Researcher: The target is an MBL fold metallo-hydrolase from Chloroflexota, with this sequence: MQLRFLGTGTSMGVPVIGCDCLVCTSGDPRNRRMRTSALIREGGQTLLIDAGPDFRAQALAVGLRHIDAVILTHSHFDHIAGIDDLRPICGASGCVPIFGSPRTLADVRERFAYAFEESSVGSTRPSIELRPVEGPFAIGPTQIIPLEIIHGTWSITAYRIGGLGYVTDASAIPAQSWELLRGLDVLVLNALRYKPHPTHFSLSQALAVIADLRPRRAFLVHMTHAFDHAAASAELPPGVEFAYDGLEIHVEC

The starting design is a minibinder of 65 residues: QSFYEDADRWYAWIFLALLESKDIEARKEAVRALGERGFRQALMGFLEDDDEEVRREAAEALARQ

This is the structural model for those sequences.
Amino acid sequence: MQLRFLGTGTSMGVPVIGCDCLVCTSGDPRNRRMRTSALIREGGQTLLIDAGPDFRAQALAVGLRHIDAVILTHSHFDHIAGIDDLRPICGASGCVPIFGSPRTLADVRERFAYAFEESSVGSTRPSIELRPVEGPFAIGPTQIIPLEIIHGTWSITAYRIGGLGYVTDASAIPAQSWELLRGLDVLVLNALRYKPHPTHFSLSQALAVIADLRPRRAFLVHMTHAFDHAAASAELPPGVEFAYDGLEIHVEC
Amino acid sequence: QSFYEDADRWYAWIFLALLESKDIEARKEAVRALGERGFRQALMGFLEDDDEEVRREAAEALARQ
């Protein structure tokens, strides 16, 4: 399995609009973080995890022409706002299926209602099909296990795909989901900042999760401008890395 | 890289977790422990702690780096 991080930042991204801090004014490209999203290549399938506001820029950066499916973690703007930009992909891929929880897909249907109505003359829209999931499912040969995680007071979805656990926007992991995250080759996990936050793991909370689950490698995502990539990475334990936009890794399944 | 260096880095989350404590003395203790271990970036995040004594301890620990 190949995993490419398309974006590694919070809902505001890095640089934060109007911020003059050292991270936001840095020349280090790893301090430039588009909104969190990832691309998976497995079993001849190309899978997109979340389609946020930067999807167009992310797709152009990798020359993306084809997607077999989109898999959504939840329906916050920074994870779904780029769904309209699937229009050019639909031309090459046909109808793009979008998988997610029934609640997440209900929100998508409401916010992108125009995509499911009869088109007006002279306008285009993405050709998409919503596929709600509540248990294990497959996309071609690729088996996917949805897991419940907690985002403040909201139940949202993480995914296990073979040796990969993809967990973003978590503030807690329920016991049943915890057991499904054992024995991972790679854990992707959100770490927002040093200070606690009510809806996202802090760095210390993320490290505690990693210390208990003991994946072979862990990659942190959904970072604020609190982390200078180079300097903060030097303080991480072995086997834990801050991801960055454009990073590509191999995951053993 | 020695086993002991790796173990120290793996216990860093314990001290980072103490920085989330409501107990001011526990946060000051975590600041000192992180300072002794050279966790400069973690300490910089606490220059804006809500408590004046924690901010002072973080600044002093950074000055000793």
């Amino acid at each position: 399995m190949q995993l490419r991080f398309l974006g590694t930042g919070t809902s505001m991204g890095v640089p934060v609009i109007g911020c003059d801090c050292l991270v936001c004014t840095s020349g280090d490209p790893r301090n430039r973080r588009m909104r969190t999203s990832a691309l998976i290549r497995e079993g001849g399938q190309t899978l997109l995890i979340d389609a946020g506001p930067d999807f167009r820029a992310q797709a152009l950066a990798v020359g993306l022409r084809h997607i077999d499916a989109v898999i959504l973690t939840h329906s916050h703007f920074d994870h779904i706002a780029g769904i309209d930009d699937l229009r050019p992909i639909c031309g090459a891929s046909g109808c793009v299926p979008i998988f997610g929880s029934p609640r997440t897909l209900a929100d998508v249907r409401e916010r992108f209602a125009y995509a499911f109505e009869e088109s007006s003359v002279g306008s285009t829209r993405p050709s998409i099909e919503l596929r709600p999931v509540e248990g294990p499912f497959a996309i071609g040969p690729t088996q996917i296990i949805p897991l419940e995680i907690i985002h403040g007071t909201w139940s949202i979805t993480a995914y296990r795909i073979g040796g990969l656990g993809y967990v973003t926007d978590a503030s807690a992991i329920p016991a049943q989901s915890w057991e499904l995250l054992r024995g991972l080759d790679v854990l992707v996990l959100n770490a927002l900042r040093y200070k606690p936050h009510p809806t996202h793991f802090s760095l210390s909370q993320a490290l505690a999760v990693i210390a208990d689950l003991r994946p072979r490698r862990a990659f942190l995502v959904h970072m604020t401008h609190a982390f200078d990539h180079a300097a903060a990475s030097a303080e991480l334990p072995p086997g834990v890395e801050f991801a960055y936009d454009g990073l590509e890794i191999h995951v053993e399944c | 890289q020695s086993f002991y260096e790796d173990a120290d880095r793996w216990y860093a989350w314990i001290f980072l977790a103490l920085l989330e404590s409501k107990d001011i003395e526990a946060r000051k203790e975590a600041v000192r422990a992180l300072g002794e271990r050279g966790f400069r970036q973690a300490l910089m995040g606490f220059l804006e702690d809500d408590d004046e004594e924690v901010r002072r301890e973080a600044a002093e620990a950074l000055a000793r780096q």

How does it sit on the target?

Modeller: The binder's first helix lies along a target helix and the neighbouring loops. From the binder, Leu16 meets the target's Leu203 and Ser204, Trp13 rests on Leu207 and Ala208, and Trp10 on Ala211, Pro237 and Val240. The binder's Arg9 and Glu20 add hydrogen bonds at either end of this row.

At the start of the binder's third helix, the backbone of Arg40, Gln41 and Ala42 hydrogen-bonds to the target's Glu235. That helix then runs past the target's Tyr194 and Lys195. These structures, like every effect on binding that follows, come from computation rather than measurement.

Researcher: Call the best design so far the incumbent, with each candidate made from it and compared with it. What happens with binder Ala42 to Arg?

Modeller: That change is predicted to be very harmful. Alanine sits against the target's Tyr194 while its backbone bonds to Glu235, and with arginine the binder cannot be placed reliably. A nearby glutamate might seem to invite a positive charge, but a long, charged side chain probably fits poorly among the nonpolar groups here. Alanine stays.

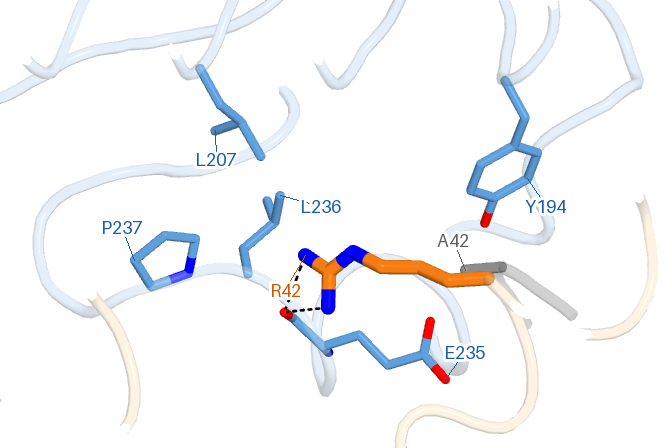
Binder Ala42 to Arg, with the old side chain in gray, the new one in orange, and target residues including Tyr194, Leu207 and Glu235 in blue. Dashes in these pictures mark polar contacts in a single prediction; the text follows the consensus of the predictions, so the two can differ.

Researcher: And Glu48 to Arg, farther along the binder's third helix?

Modeller: It is predicted to be harmful, so it is dropped. The backbone of Glu48 hydrogen-bonds to the target's Lys195, whereas the candidate has no dependable arrangement on the target. Reversing the charge puts one positive side chain near another, so repulsion is a plausible cause.

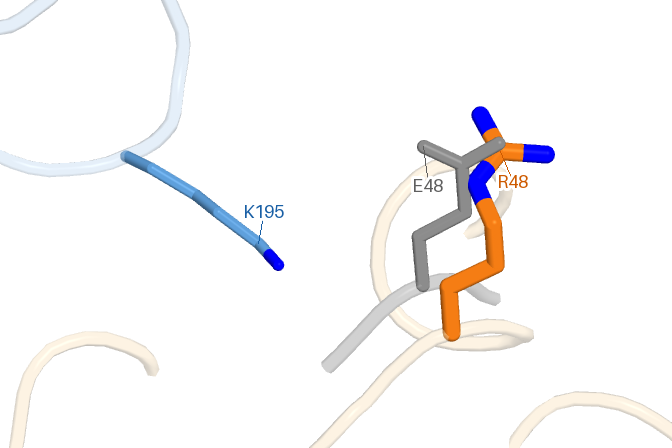
Binder Glu48 to Arg, shown with the target's Lys195.

Researcher: In the binder's first helix, what about Glu20 to His?

Modeller: Histidine is predicted to be harmful there. Glutamate lies against the target's Pro196 and Gln205 and hydrogen-bonds to Ser202 and Ser204. With histidine, the binder's position is too uncertain to read contacts from. The rigid ring may be awkward in a space that a flexible glutamate can adapt to. The incumbent stands.

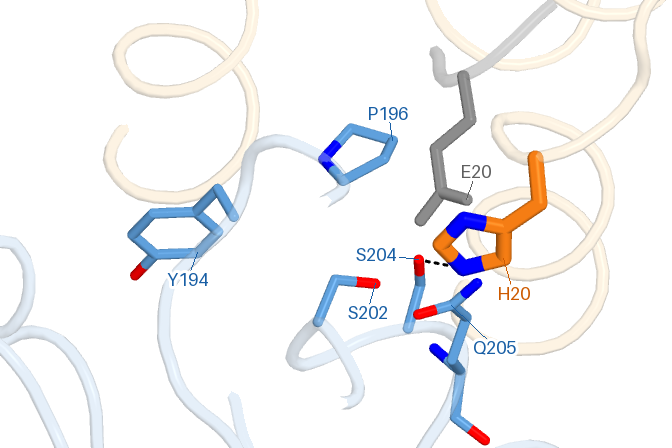
Binder Glu20 to His near the target's Pro196, Ser202, Ser204 and Gln205.

Researcher: How does binder Trp10 to Leu fare?

Modeller: This one is predicted to be harmless, though with no gain it is not kept. The tryptophan reaches from the first helix to the target's Ala211, Pro237 and Val240, while the smaller leucine makes no lasting contact. Losing that packing costs little, which suggests that even a large, well-placed ring need not be carrying the interface.

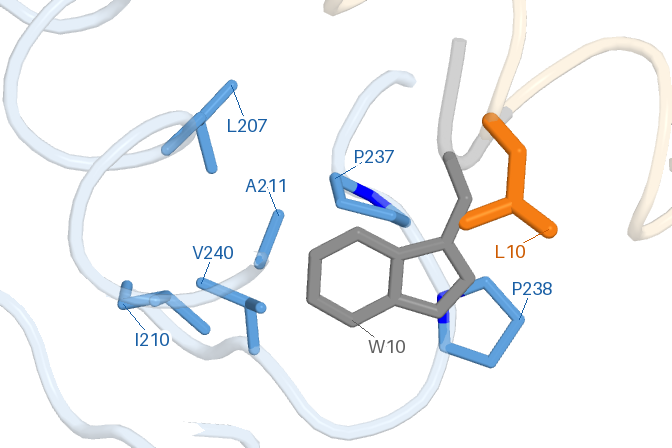
Binder Trp10 to Leu, with target residues including Ala211, Pro237 and Val240.

Researcher: Back at binder position 20, what does Glu20 to Val do?

Modeller: Valine is predicted to be harmless, leaving the candidate about level with the incumbent. It still touches the target's Pro196 but gives up Gln205 and the hydrogen bonds to Ser202 and Ser204. Those bonds therefore look dispensable, and histidine's trouble more likely comes from its own shape or chemistry than from their loss. Glutamate remains.

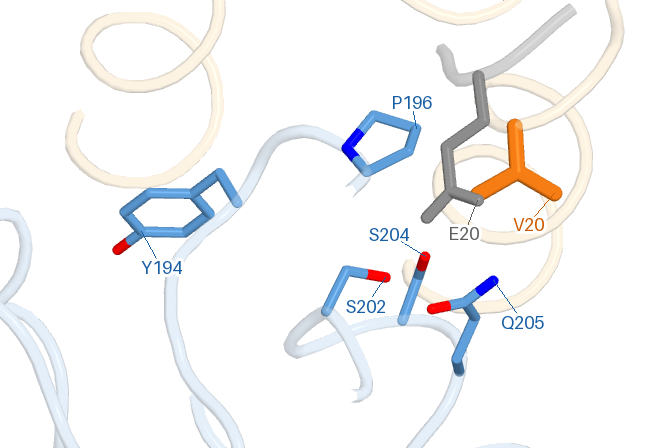
Binder Glu20 to Val beside the target's Pro196, Ser202, Ser204 and Gln205.

Researcher: What about binder Ala42 to Leu?

Modeller: The effect is predicted to be neutral. Leucine keeps the backbone bond to the target's Glu235 but leans on Leu203 in place of Tyr194, and the binder shifts. Its Trp13 trades the target's Ala208 for Pro237, its Arg9 leaves Pro237, and its Gln41 leaves Ala232. The site seems to accept a larger nonpolar group, with gains and losses perhaps cancelling. The change is not carried forward.

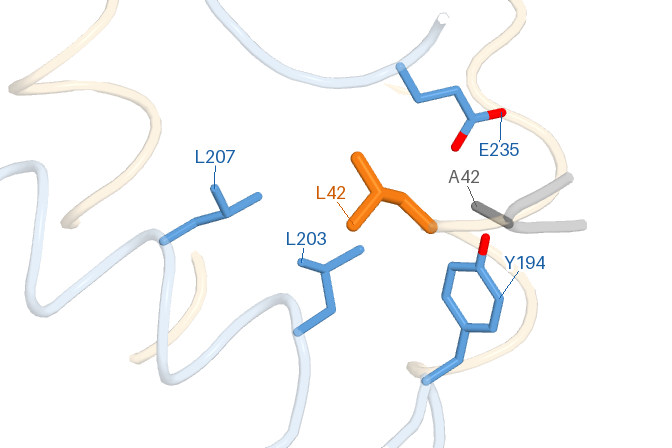
Binder Ala42 to Leu among the target's Tyr194, Leu203, Leu207 and Glu235.

Researcher: And Asp6 to Ser, early in the binder's first helix?

Modeller: It is predicted to be harmless but brings no advantage. Aspartate rests against the target's Pro238, and serine has no consistent partner. Elsewhere, binder Glu20 picks up a hydrogen bond to the target's Gln205. Position 6 appears peripheral, and the incumbent is unchanged.

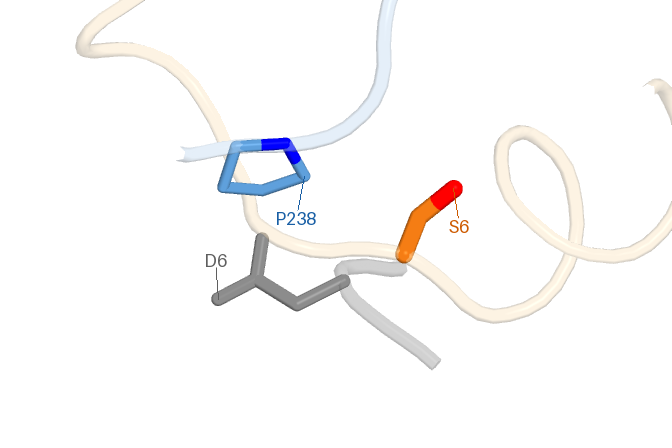
Binder Asp6 to Ser, shown with the target's Pro238.

Researcher: What comes of binder Arg40 to Lys?

Modeller: That swap is predicted to be neutral too. Both residues hydrogen-bond to the target's Glu235 through the backbone, which probably explains why exchanging one long, positive side chain for another matters little. The bond from binder Glu20 to the target's Gln205 appears again, without a net benefit. Arginine stays.

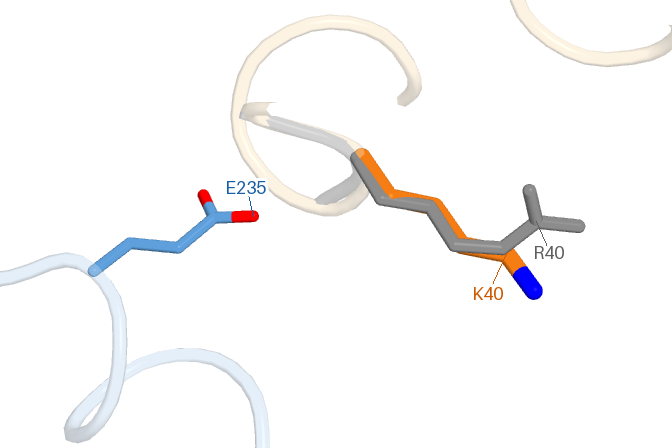
Binder Arg40 to Lys next to the target's Glu235.

Researcher: How about Leu16 to Tyr, in the binder's first helix?

Modeller: Tyrosine is predicted to be harmless, but no better, and is not adopted. It keeps leucine's contacts with the target's Leu203 and Ser204 and reaches Leu207 as well, while binder Trp13 gains the target's Pro237. However, the binder's Asp6, Arg9 and Trp10 lose the target's Pro238, Pro237 and Ala211, respectively. The extra bulk seems only to redistribute packing along the helix.

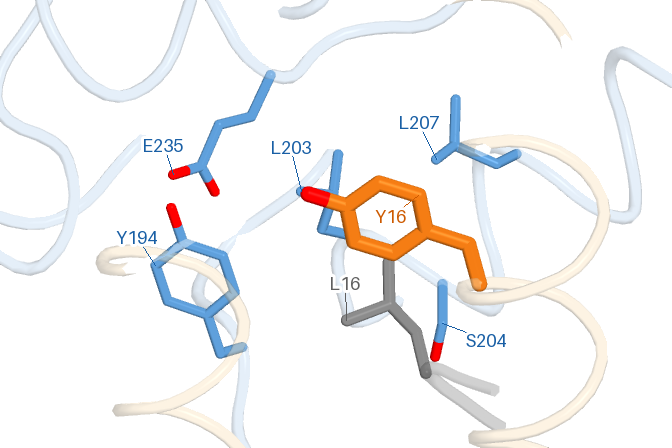
Binder Leu16 to Tyr, with target residues including Leu203, Ser204 and Leu207.

Researcher: What does binder Gln41 to Ile do?

Modeller: It is predicted to be harmful and is set aside. Glutamine lies across the target's Ala231, Ala232 and Glu235, with its backbone bonded to that glutamate. The candidate yields no trustworthy placement. Isoleucine branches close to the backbone, which might be unwelcome in the first turn of this helix.

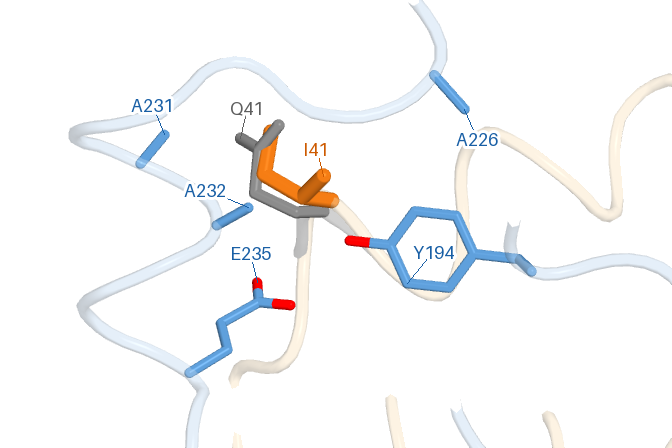
Binder Gln41 to Ile near the target's Ala231, Ala232 and Glu235.

Researcher: And Gly45 to Val, in the same binder helix?

Modeller: This change is predicted to be helpful, and the candidate becomes the incumbent. Glycine only grazes the target's Lys195, whereas valine settles against both Tyr194 and Lys195. Binder Glu48 also exchanges its backbone bond to that lysine for a salt bridge. Binder Glu20 loses its bond to the target's Ser202, and binder Gln41 its contact with Ala232. Valine probably fills a gap beside the aromatic ring and the lysine's carbon chain, and replacing glycine may also steady the helix.

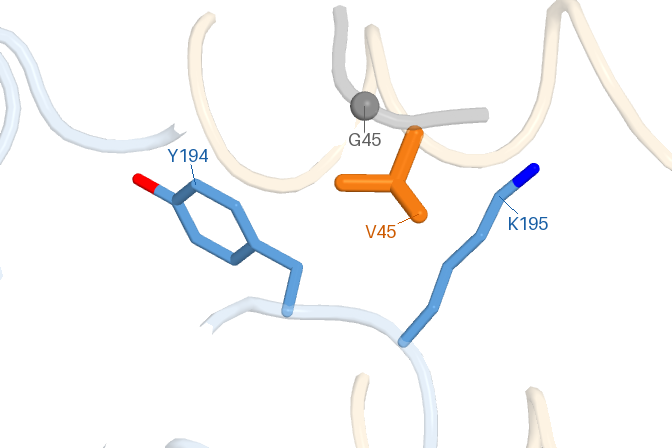
Binder Gly45 to Val beside the target's Tyr194 and Lys195.

Researcher: With Val45 in place, how does binder Gln41 to Ile fare?

Modeller: Again it is predicted to be harmful. This time the contacts are readable: isoleucine matches glutamine in touching the target's Ala231 and Glu235 and keeps the backbone bond, while binder Leu19 gains the target's Tyr194. These contacts do not explain the setback, but glutamine is preferred in both backgrounds and stays.

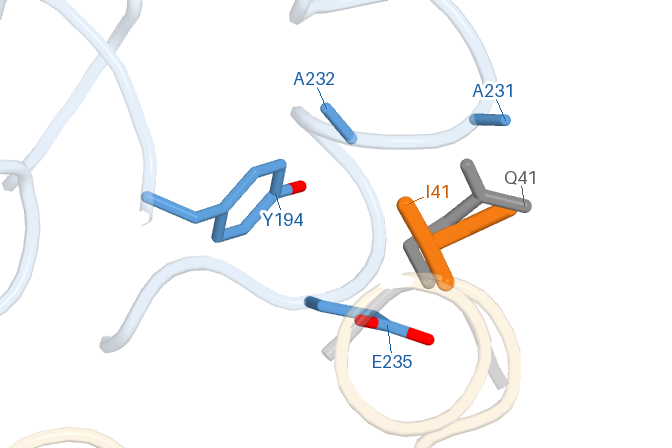
Binder Gln41 to Ile, shown with the target's Tyr194, Ala231, Ala232 and Glu235.

Researcher: What about binder Ala42 to Asn?

Modeller: Asparagine is predicted to be severely harmful, so alanine is retained. In the incumbent, alanine's contact is the backbone bond to the target's Glu235; with asparagine, no convincing complex emerges. Together with arginine and leucine, this points to polarity more than size as the problem, since burying a polar group without partners is costly.

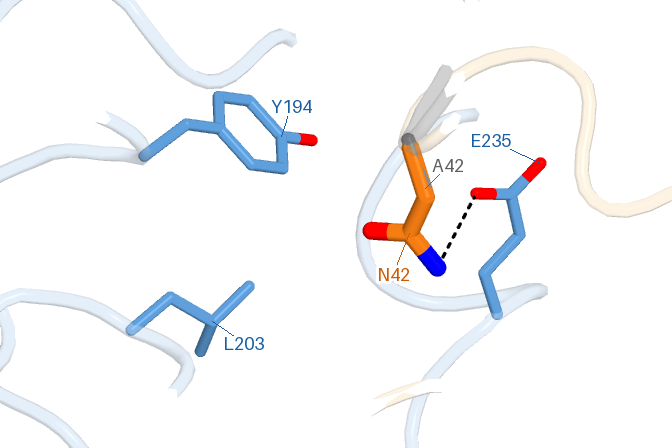
Binder Ala42 to Asn among the target's Tyr194, Leu203 and Glu235.

Researcher: What happens with Tyr4 to Pro, in the loop before the binder's first helix?

Modeller: Proline is predicted to be helpful, and it joins Val45 in the incumbent. Tyrosine touches the target's Arg214, while proline has no persistent contact with the target. Binder Leu19 gains the target's Tyr194, and binder Trp10 loses a contact with Leu207 that arrived with Val45. The contacts offer no clear reason for the gain, though proline might stiffen the entry into the helix.

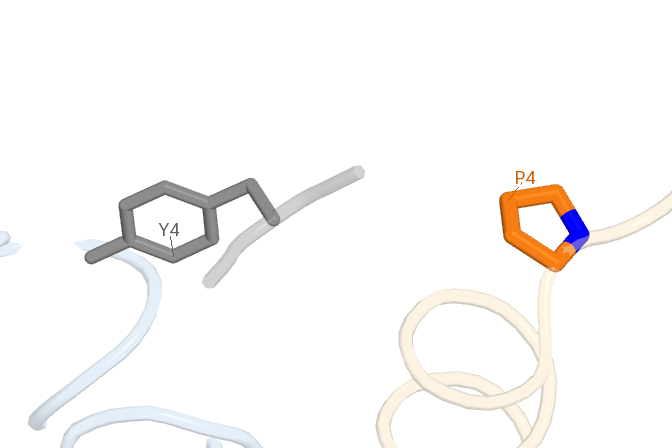
Binder Tyr4 to Pro, with the old binder laid onto the new pose and no target residue near enough to draw.

Researcher: And Ala17 to Leu, within that binder helix?

Modeller: That is predicted to be harmful, and it is not kept. Alanine only brushes the target's Ser204. Leucine makes fuller contact with it, but binder Leu19 loses the target's Tyr194. Pressing a bulky nonpolar group onto a small polar residue may offer little while nudging the helix away from other packing.

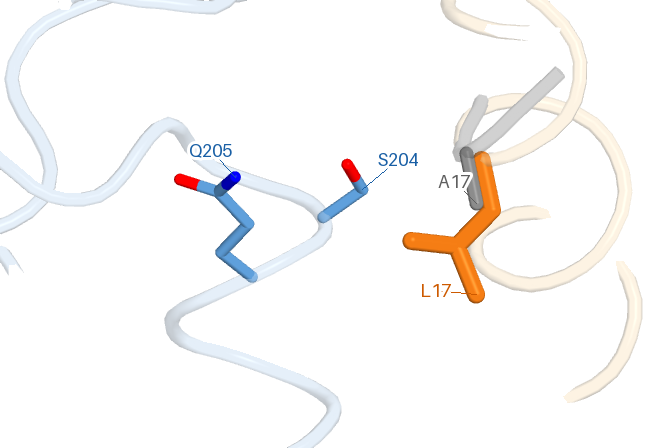
Binder Ala17 to Leu next to the target's Ser204 and Gln205.

Researcher: What does binder Ala42 to Phe do?

Modeller: It is predicted to be very helpful, and the candidate replaces the incumbent. Phenylalanine preserves alanine's backbone bond to the target's Glu235 and adds packing against Tyr194, Leu203 and Glu235 itself. Binder Leu19 moves from the target's Tyr194 to Pro196, binder Glu20 bonds to the target's Gln205, and binder Trp10 loses Pro237.

The flat, nonpolar ring apparently spans the target's Tyr194 and Leu203, where leucine meets only the latter and the polar residues fit badly. Leucine belongs to an earlier background, though, so that comparison is imperfect.

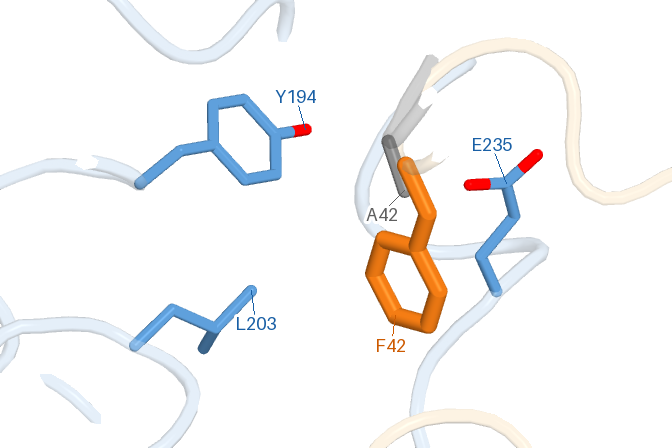
Binder Ala42 to Phe among the target's Tyr194, Leu203 and Glu235.

Researcher: Which design comes out best overall?

Modeller: The one combining Tyr4 to Pro, Ala42 to Phe and Gly45 to Val. It is predicted to bind far better than the starting design, and its interface is modelled with confidence. Its sequence is: QSFPEDADRWYAWIFLALLESKDIEARKEAVRALGERGFRQFLMVFLEDDDEEVRREAAEALARQ

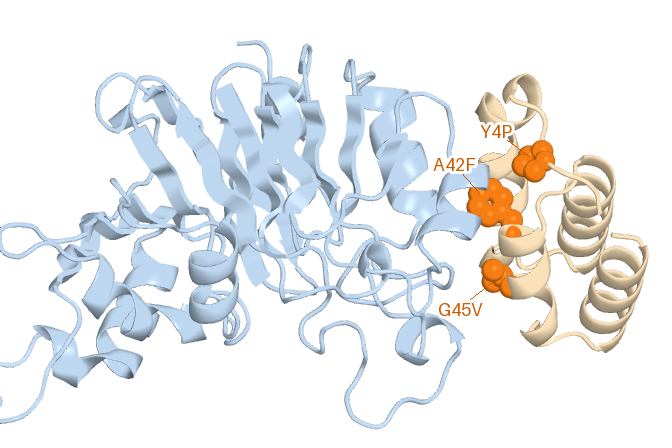
The whole final complex, with the target in pale blue, the binder in pale orange, and the side chains that differ from the start as orange spheres.

Researcher: So what does this target want from a binder?

Modeller: The predictions favor nonpolar packing around the target's Tyr194: phenylalanine at binder position 42, reaching the target's Leu203, and valine at 45, reaching Lys195. They favor keeping the backbone of binder positions 40 to 42 bonded to the target's Glu235, with glutamine at 41, and a glutamate at 48 to pair with the target's Lys195. Proline is preferred to tyrosine at binder position 4, away from the interface.

On the binder's first helix, Trp13 covers the target's Leu207, Ala208 and Ala211, and Arg9 bonds to the backbone of the target's Ala234 and Leu236, although no candidate tests either. Binder positions 6, 10, 16, 20 and 40 each tolerate a substitution without a predicted gain.

In the binder, the predictions weigh most heavily against polar or charged side chains at 42. They also disfavor arginine at 48, isoleucine at 41, histidine at 20 and leucine at 17.